# Side-chain replacements in an antibody Fv directed at NrdH-redoxin

The starting design is an antibody Fv that meets its target, NrdH-redoxin from Micrococcaceae (possibly a single domain of it), almost entirely through VH. All structures and binding effects described here come from computational prediction, not laboratory measurement.

Target sequence: MCLAQRKKPSVDLKLLTKPECHLCAAAKQTMDEITSEYNIGWQEISTTDHPELAEQFAEEIPVLFINDKQRDFWVIDPARLRLMIEAGLES

Starting design: VH: QVQLQQPGAELVMPGASVKLSCKASGYTFSGNNSHWVKQRPGEGLEWIGEIYAFTGSINDNQKFKGKATLTVDKSSSTAYMQLSSLTSEDSAVYYCARESIDYYYGDSLTYWGQGTSVTVSS VL: DIQMTQSPSSLSASLGGKVTITCKASQDINNLLAWYQHKPGKGPRLLIHYASILEPGIPSRFSGSGSGRDYSFSISNLEPVDIATYYCLQEFSGRTFGAGTKLELK

Co-folded model of the target and the binder:
């Protein structure tokens, strides 16, 4: 299905989560609400599948990554997320 | 407050390799990229590259491909740069730096080590 | 690969005066440009990001401006502590420092 070249999205959103995490539930809701405004998706990365990330980010989960850089954690700020999405879509 | 700790000096033989370290402390943003910067005596700052703490992916200055290898130890918040096949052109001060998530437009190098002086003996 | 042309290479100016340093990028960099101060024996210090935004704790006598390819950095009311080398850094694609500007006081 892939043609000769596939370009990466200018805004690649990932949220690192862990099981039984009340902050993660709130963060996922924010991700869903804000990304729907821009008609873009996001990806959940669970520590159950990535024990090295569980150790690395133990004190910060949930963690928001945009283009593989940490941009927010614990409580994802919707206003800040909108600004970062818009900045990424403009590049 | 964020502090980046680098060894002060390294004396190395031509043709050898050296692995420079940069240990972060007092830091809560484990997923921000680490950068390395070179400065030869009497010259300006030159960007070597960056490594993504989350993925281990590298974005580097093409000039340093094959010379510098960037790694991170995710468990200790320590970034490393290995310089290979050392020559006198590699004698320089090497700085590490870390990005901040304080603001949303650009990824500025906010936190800096004091530099490691590498001397390649003749 | 983005080239940065920084001018001038050196400056000599009087206490209380004003200096301006420029950087020109080889392509549009969308204000993704920072200014650094570097003194011997220390790591570089971030002064300004996104072309014009002062970092916390940086005095207002430092300023930055510009857009597209053309950027300027100014220091007004020069003080002895401003003796340093100043660098621009583009952040649009990879990183490229300007060649630097060495500031001396008369």
């Amino acid at each position: 299905m892939c043609l000769a070249q596939r370009k990466k999205p200018s805004v690649d959103l990932k949220l690192l989560t862990k099981p039984e995490c009340h902050l993660c539930a709130a963060a996922k809701q924010t991700m869903d609400e804000i990304t729907s405004e821009y008609n873009i998706g996001w990806q959940e990365i669970s520590t159950t599948d990535h024990p090295e990330l569980a150790e690395q980010f133990a004190e910060e989960i949930p963690v928001l990554f945009i283009n593989d850089k940490q941009r927010d954690f614990w409580v994802i700020d919707p206003a800040r997320l909108r600004l970062m999405i818009e900045a990424g879509l403009e590049s | 407050q964020v502090q980046l700790q680098q060894p002060g000096a390294e004396l190395v033989m031509p043709g050898a390799s050296v692995k420079l370290s940069c240990k972060a402390s007092g830091y809560t943003f484990s997923g921000n990229n680490s950068h390395w910067v070179k400065q030869r005596p009497g010259e300006g700052l030159e960007w070597i590259g960056e490594i993504y703490a989350f993925t281990g992916s590298i974005n580097d200055n093409q000039k340093f491909k094959g010379k510098a290898t960037l790694t991170v130890d995710k468990s200790s918040s320590t970034a490393y740069m290995q310089l290979s096949s050392l020559t006198s052109e590699d004698s320089a001060v090497y700085y590490c730096a870390r990005e901040s998530i304080d603001y949303y437009y650009g990824d500025s190098l906010t936190y800096w080590g004091q530099g490691t002086s590498v001397t390649v003996s003749s | 690969d983005i080239q940065m042309t920084q001018s001038p290479s050196s400056l000599s100016a009087s206490l209380g005066g004003k200096v301006t340093i420029t950087c020109k990028a080889s392509q549009d960099i969308n204000n993704l440009l920072a200014w650094y101060q570097h003194k011997p024996g220390k790591g570089p210090r971030l002064l300004i990001h996104y072309a014009s935004i002062l970092e916390p704790g940086i005095p207002s006598r430092f300023s930055g401006s510009g857009s597209g390819r053309d950027y300027s950095f100014s220091i007004s009311n020069l003080e002895p502590v401003d003796i340093a080398t100043y660098y621009c850094l583009q952040e649009f694609s990879g990183r490229t420092f300007g060649a630097g500007t060495k500031l001396e006081l008369k």

Numbering is sequential along each chain. Binder residues are labelled VH or VL.

In CDR-H1, VH S30 and G31 hydrogen-bond to target strand residue Q70, and VH S30 also to target E60. In CDR-H2, VH F54 lies against target K14, L53, F57, F65 and D68. VH E50, E99 and D107 form salt bridges with target K69, which also has the like-charged VL R95 nearby. In CDR-H3, VH Y104 and Y105 rest on the target helix bearing R80, L83, M84 and A87.

## A to P at VH position 53

Against the starting design, A to P at VH position 53 is predicted to give a better binder. The backbone hydrogen bond to target Q56 persists. Elsewhere, VH F29 gains contact with target R71, VH Y104 trades target M84 for A87, and VH K74 leaves target Q56. Proline restricts backbone motion and may hold CDR-H2 in a suitable shape. This mutant becomes the current lead.

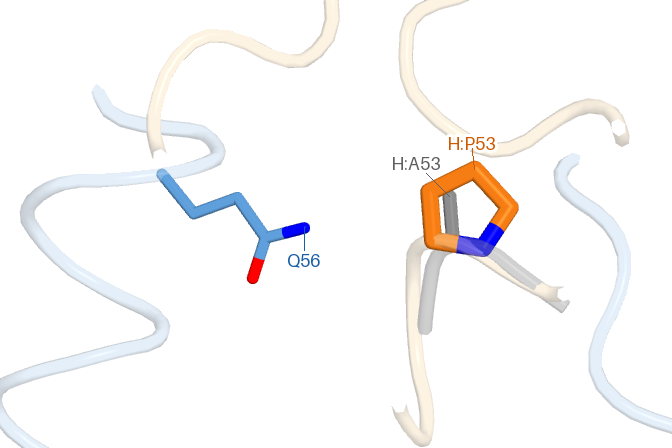
A to P at VH position 53 beside target Q56, with the old side chain gray, the new one orange and target residues blue. Throughout, dashed lines are the polar contacts of just the one model drawn; the text goes by what most predictions agree on, which may be fewer bonds.

## F to Y at VH position 29 and E to I at 99

For the mutant with F to Y at VH position 29 and E to I at 99, the predicted verdict is severely impaired binding. No reliable pose emerges. In the current lead, VH F29 touches target Q70, R71 and F73, while VH E99 pairs with target K69. Isoleucine cannot form that salt bridge, but the added hydroxyl at 29 could also be responsible.

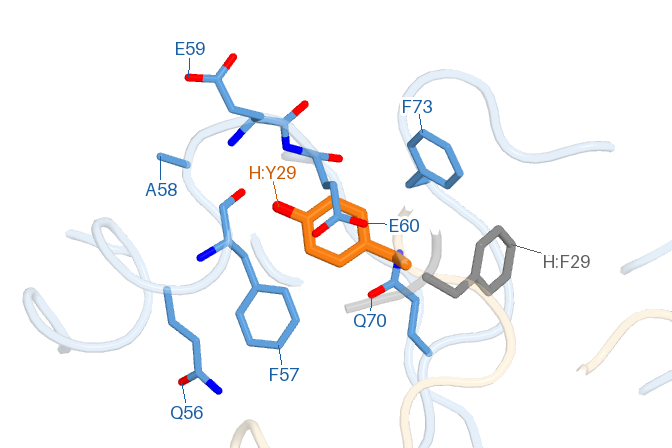
F to Y at VH position 29, overlaid on the earlier pose, near target E60, Q70 and F73.

## S to N at VH position 30 and D to F at 107

With S to N at VH position 30 and D to F at 107, the binding prediction is strongly unfavorable. The complex has no dependable geometry. Asparagine may be unable to reproduce the short hydrogen bond from VH S30 to target E60, and phenylalanine forfeits the salt bridges of VH D107 with target K69 and R71. Their contributions cannot be separated.

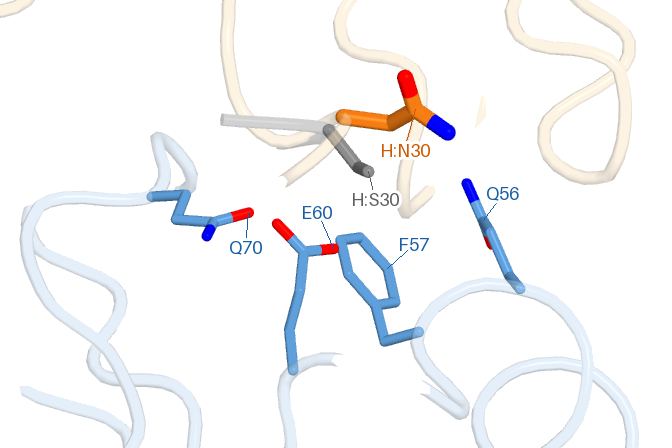
S to N at VH position 30, superposed on the earlier pose, with target F57, E60 and Q70.

## Y to L at VH position 103

Against the current lead, Y to L at VH position 103 is predicted to leave a much poorer binder. The tyrosine reaches target I66, R71 and M84, whereas leucine touches target R80 and M84. VH S30 also loses its packing on target F57 and its backbone bond to target E60. The longer aromatic side chain probably bridges target strand and helix in a way leucine cannot.

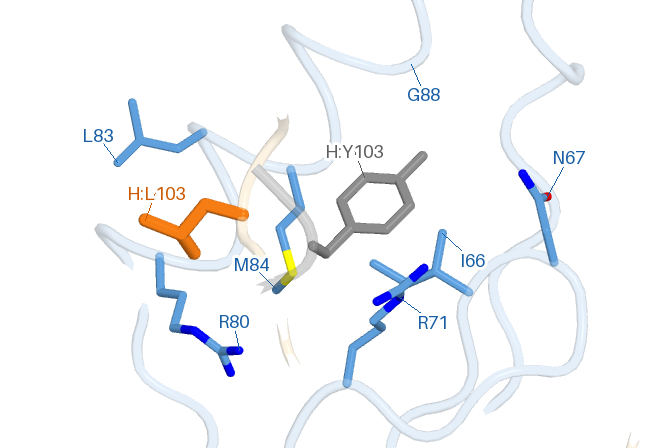
Y to L at VH position 103 among target I66, R71, R80 and M84.

## P to L at VH position 53

The mutant with P to L at VH position 53 has greatly impaired predicted binding. The bond to target Q56 survives and framework residues VH K74 and S75 gain contacts, but VH G31 loses its backbone pairing with target Q70, and VH F29 and Y104 each lose some packing. A larger, more flexible residue seems to disturb the seating of neighboring loops.

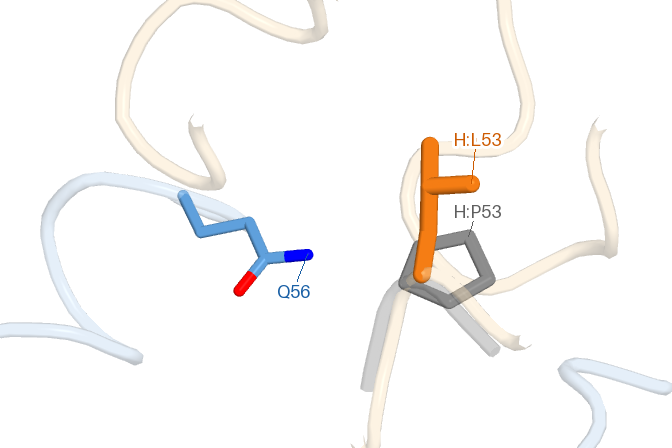
P to L at VH position 53 next to target Q56.

## F to L at VH position 54 and Y to E at 104

For F to L at VH position 54 together with Y to E at 104, the computed verdict is very unfavorable. The binder finds no clear placement. The pair removes the ring lying against target L53, F57 and F65 and puts a charge where VH Y104 meets nonpolar target L83 and A87. Either could be costly.

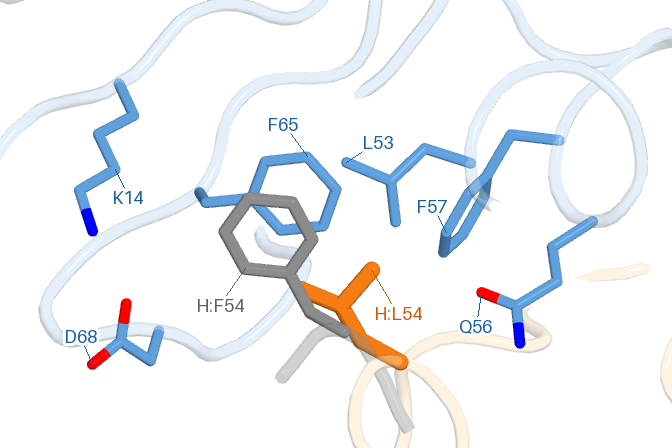
F to L at VH position 54 with target K14, L53, F57, F65 and D68.

## Y to H at VH position 52

Y to H at VH position 52 is predicted to make a far poorer binder than the current lead. Its pose is uncertain. The tyrosine lies along target D68 and K69, and the smaller, more polar histidine ring presumably covers them less well.

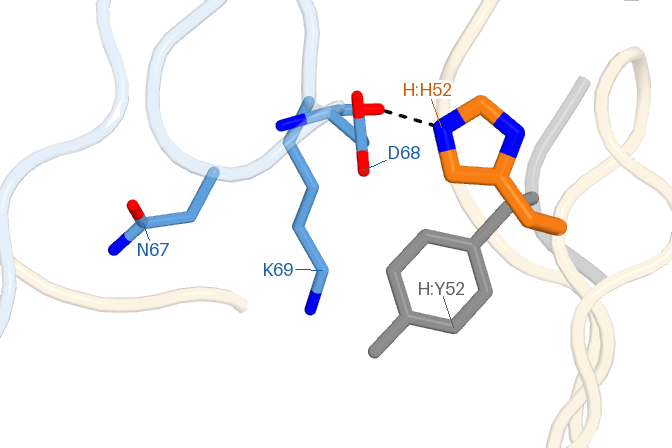
Y to H at VH position 52 beside target N67, D68 and K69.

## P to Y at VH position 53 and D to Q at 107

Combining P to Y at VH position 53 with D to Q at 107 severely impairs modelled binding. No credible pose remains. Tyrosine adds bulk near target Q56, while glutamine, though polar, lacks the charge to pair with target K69 and R71. Neither replacement can be singled out.

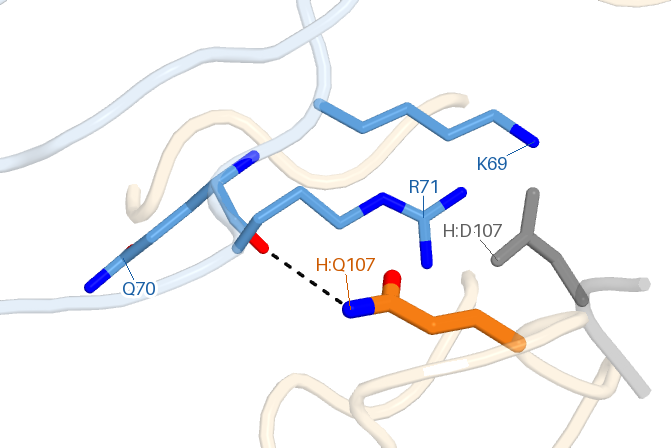
D to Q at VH position 107 with target K69, Q70 and R71.

## F to L at VH position 54

For F to L at VH position 54 alone, the binding prediction is strongly unfavorable. Again the pose is unresolved, so this replacement suffices to explain its earlier double mutant. Hydrophobicity is apparently not enough: the patch around target L53, F57 and F65 seems to need a broad, flat ring.

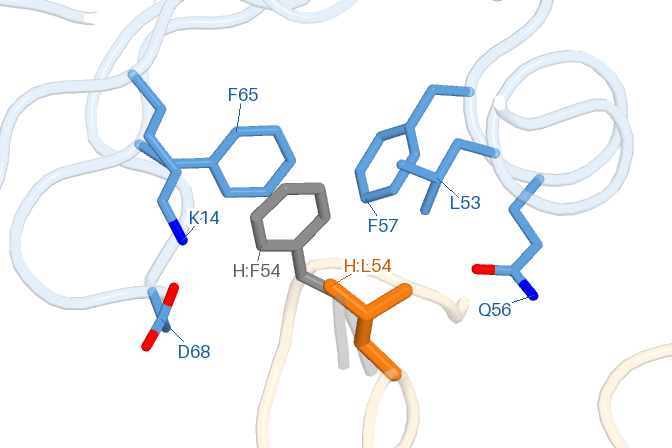
F to L at VH position 54 amid target L53, F57 and F65.

## F to S at VH position 29 and Y to F at 104

Against the current lead, F to S at VH position 29 with Y to F at 104 is predicted to give a better binder. VH S29 keeps contact with target Q70 but gives up R71 and F73. VH F104 meets target R80, L83 and M84, where tyrosine met L83 and A87. Losing the hydroxyl may let the ring settle against this largely nonpolar helix face, although neither replacement is tested alone. Both enter the current lead.

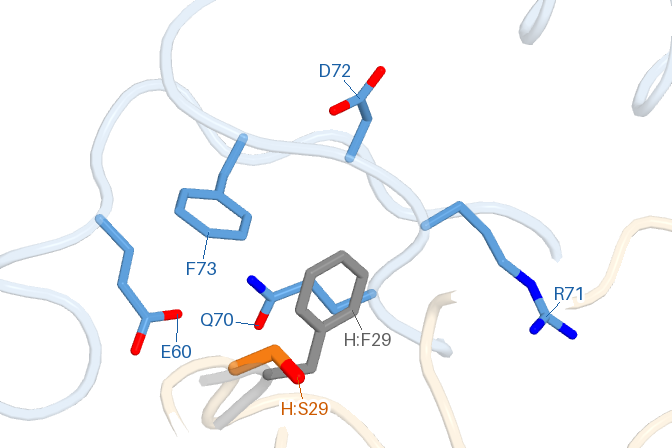
F to S at VH position 29 near target Q70, R71 and F73.

## P to W at VH position 53

For the mutant with P to W at VH position 53, the predicted verdict is greatly impaired binding. Tryptophan only grazes target Q56, the backbone hydrogen bond is gone, and VH S29 leaves target Q70. Like the leucine and tyrosine mutants, this suggests that the position favors a compact residue.

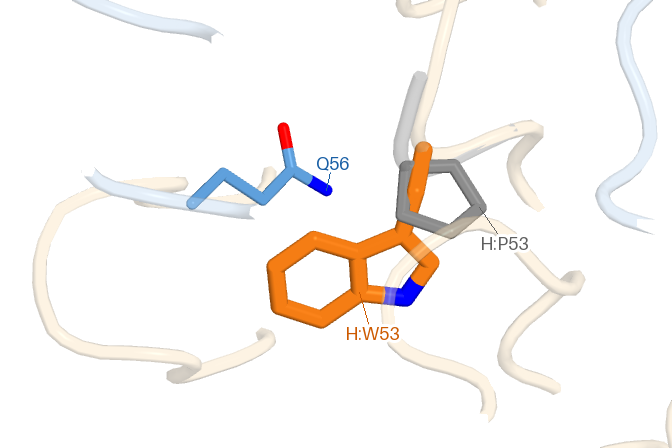
P to W at VH position 53 beside target Q56.

## I to M at VH position 101 and G to S at 106

With I to M at VH position 101 and G to S at 106, the binding prediction is favorable. Methionine retains isoleucine's packing on target Q70, R71 and F73 and its backbone bond to target R80. VH 106 has no consistent target contact before or after, and framework VH S76 gains a hydrogen bond to target Q56. These contacts do not clearly explain the gain or assign it to either replacement. The current lead takes on both.

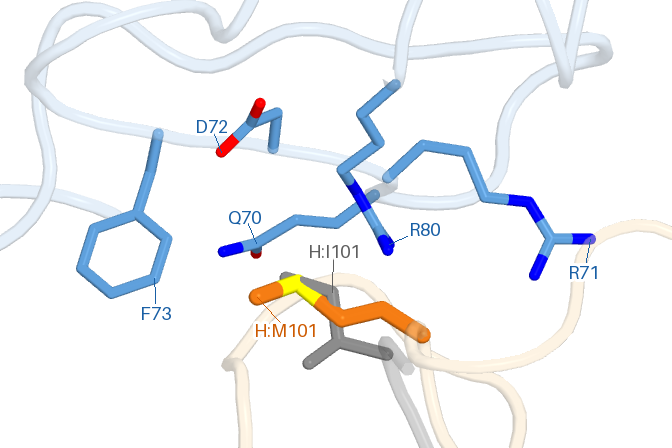
I to M at VH position 101 with target Q70, R71, F73 and R80.

## S to W at VH position 30 and F to W at 104

S to W at VH position 30 plus F to W at 104 is predicted to leave a much poorer binder than the current lead. No trustworthy pose is found. Tryptophan at 30 removes the hydroxyl that bonds to target E60, and at 104 it may crowd target R80, L83 and M84. The cause could be either or both.

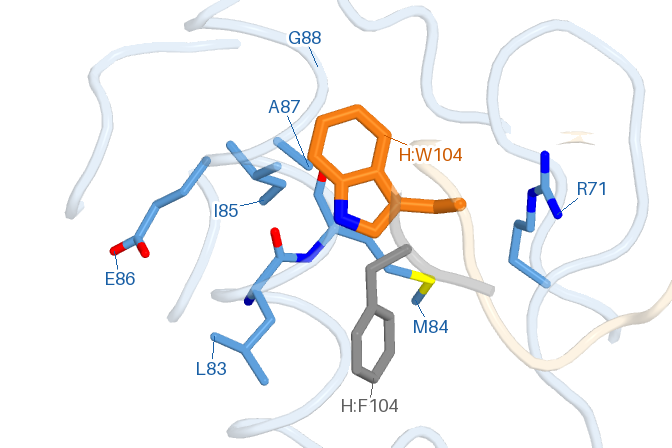
F to W at VH position 104, placed on the earlier pose, near target L83, M84 and A87.

## G to W at VH position 31 and F to W at 104

The mutant with G to W at VH position 31 and F to W at 104 has severely impaired predicted binding. Its placement is undetermined. The backbone of VH G31 pairs with that of target Q70, probably leaving little room for a side chain. Tryptophan at 104 again accompanies another replacement, so its own effect is unknown.

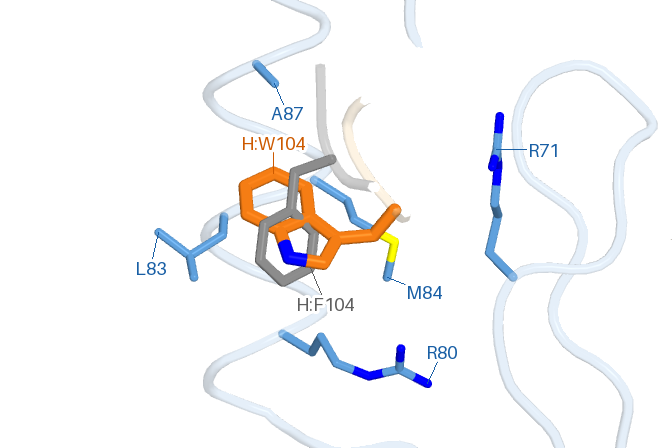
F to W at VH position 104 with target R80, L83, M84 and A87.

## G to H at VH position 31

For G to H at VH position 31, the computed verdict is very unfavorable. This single replacement leaves no convincing pose. Glycine probably permits the close backbone approach to target Q70 that both histidine and tryptophan would obstruct.

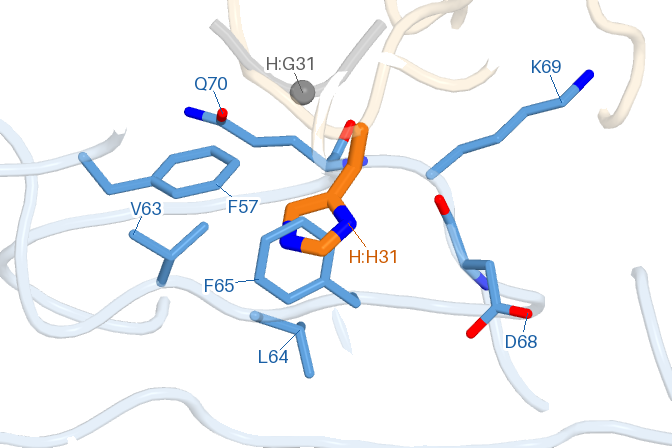
G to H at VH position 31, overlaid on the earlier pose, with target F57, F65 and Q70.

## F to G at VH position 54 and D to F at 102

Against the current lead, F to G at VH position 54 with D to F at 102 is predicted to give a far poorer binder. Glycine abandons the hydrophobic patch and merely brushes target Q56. VH F102 packs against target D72 and R80, where aspartate scarcely reached R80. The binder shifts: VH S30, Y52 and T55 engage target Q56, while VH S29, S30 and G31 lose contacts with target Q70. Given the leucine result, removing the ring at 54 is a likely cause, though not isolated here.

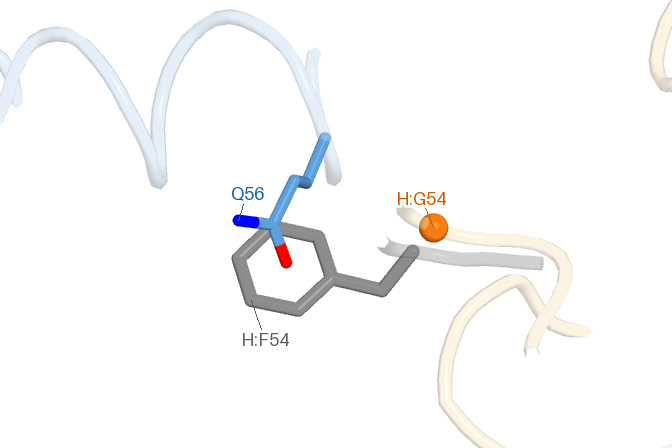
F to G at VH position 54 near target Q56, with the previous binder superposed on the new pose.

## The final design and what the target favors

The best design carries five VH replacements: F to S at position 29, A to P at 53, I to M at 101, Y to F at 104 and G to S at 106. It is predicted to bind far better than the starting design, with a confidently modelled interface.

Final design: VH: QVQLQQPGAELVMPGASVKLSCKASGYTSSGNNSHWVKQRPGEGLEWIGEIYPFTGSINDNQKFKGKATLTVDKSSSTAYMQLSSLTSEDSAVYYCARESMDYFYSDSLTYWGQGTSVTVSS VL: DIQMTQSPSSLSASLGGKVTITCKASQDINNLLAWYQHKPGKGPRLLIHYASILEPGIPSRFSGSGSGRDYSFSISNLEPVDIATYYCLQEFSGRTFGAGTKLELK

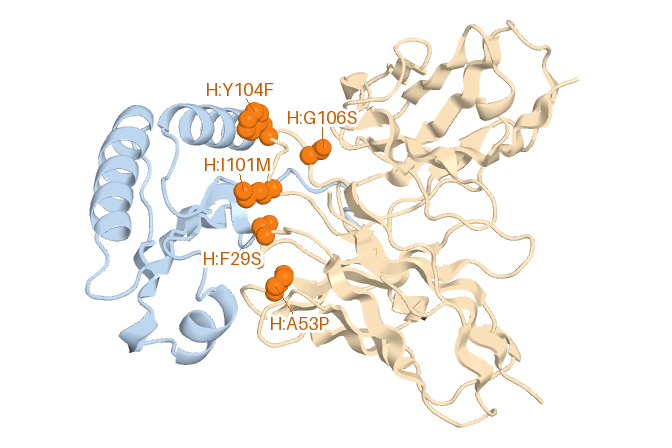
The final complex, with the target pale blue, the binder pale orange and side chains differing from the start as orange spheres.

The predictions favor a close backbone approach to target Q70, with glycine at VH 31, and phenylalanine at VH 54 against target L53, F57 and F65. They favor tyrosine at VH 52 along target D68 and K69, tyrosine at VH 103, and compact proline at VH 53 beside target Q56.

Evidence from paired replacements is less specific. It is consistent with keeping serine at VH 30 for target E60 and acidic VH E99 and D107 for the basic patch of target K69 and R71. Nonpolar VH M101 against target F73 and VH F104 on the target helix appear to suit their sites, and VH 29 need not be aromatic.

The predictions argue against bulk at VH 31 or 53, smaller side chains at VH 52, 54 or 103 and, more tentatively, removing the negative charges that face target K69.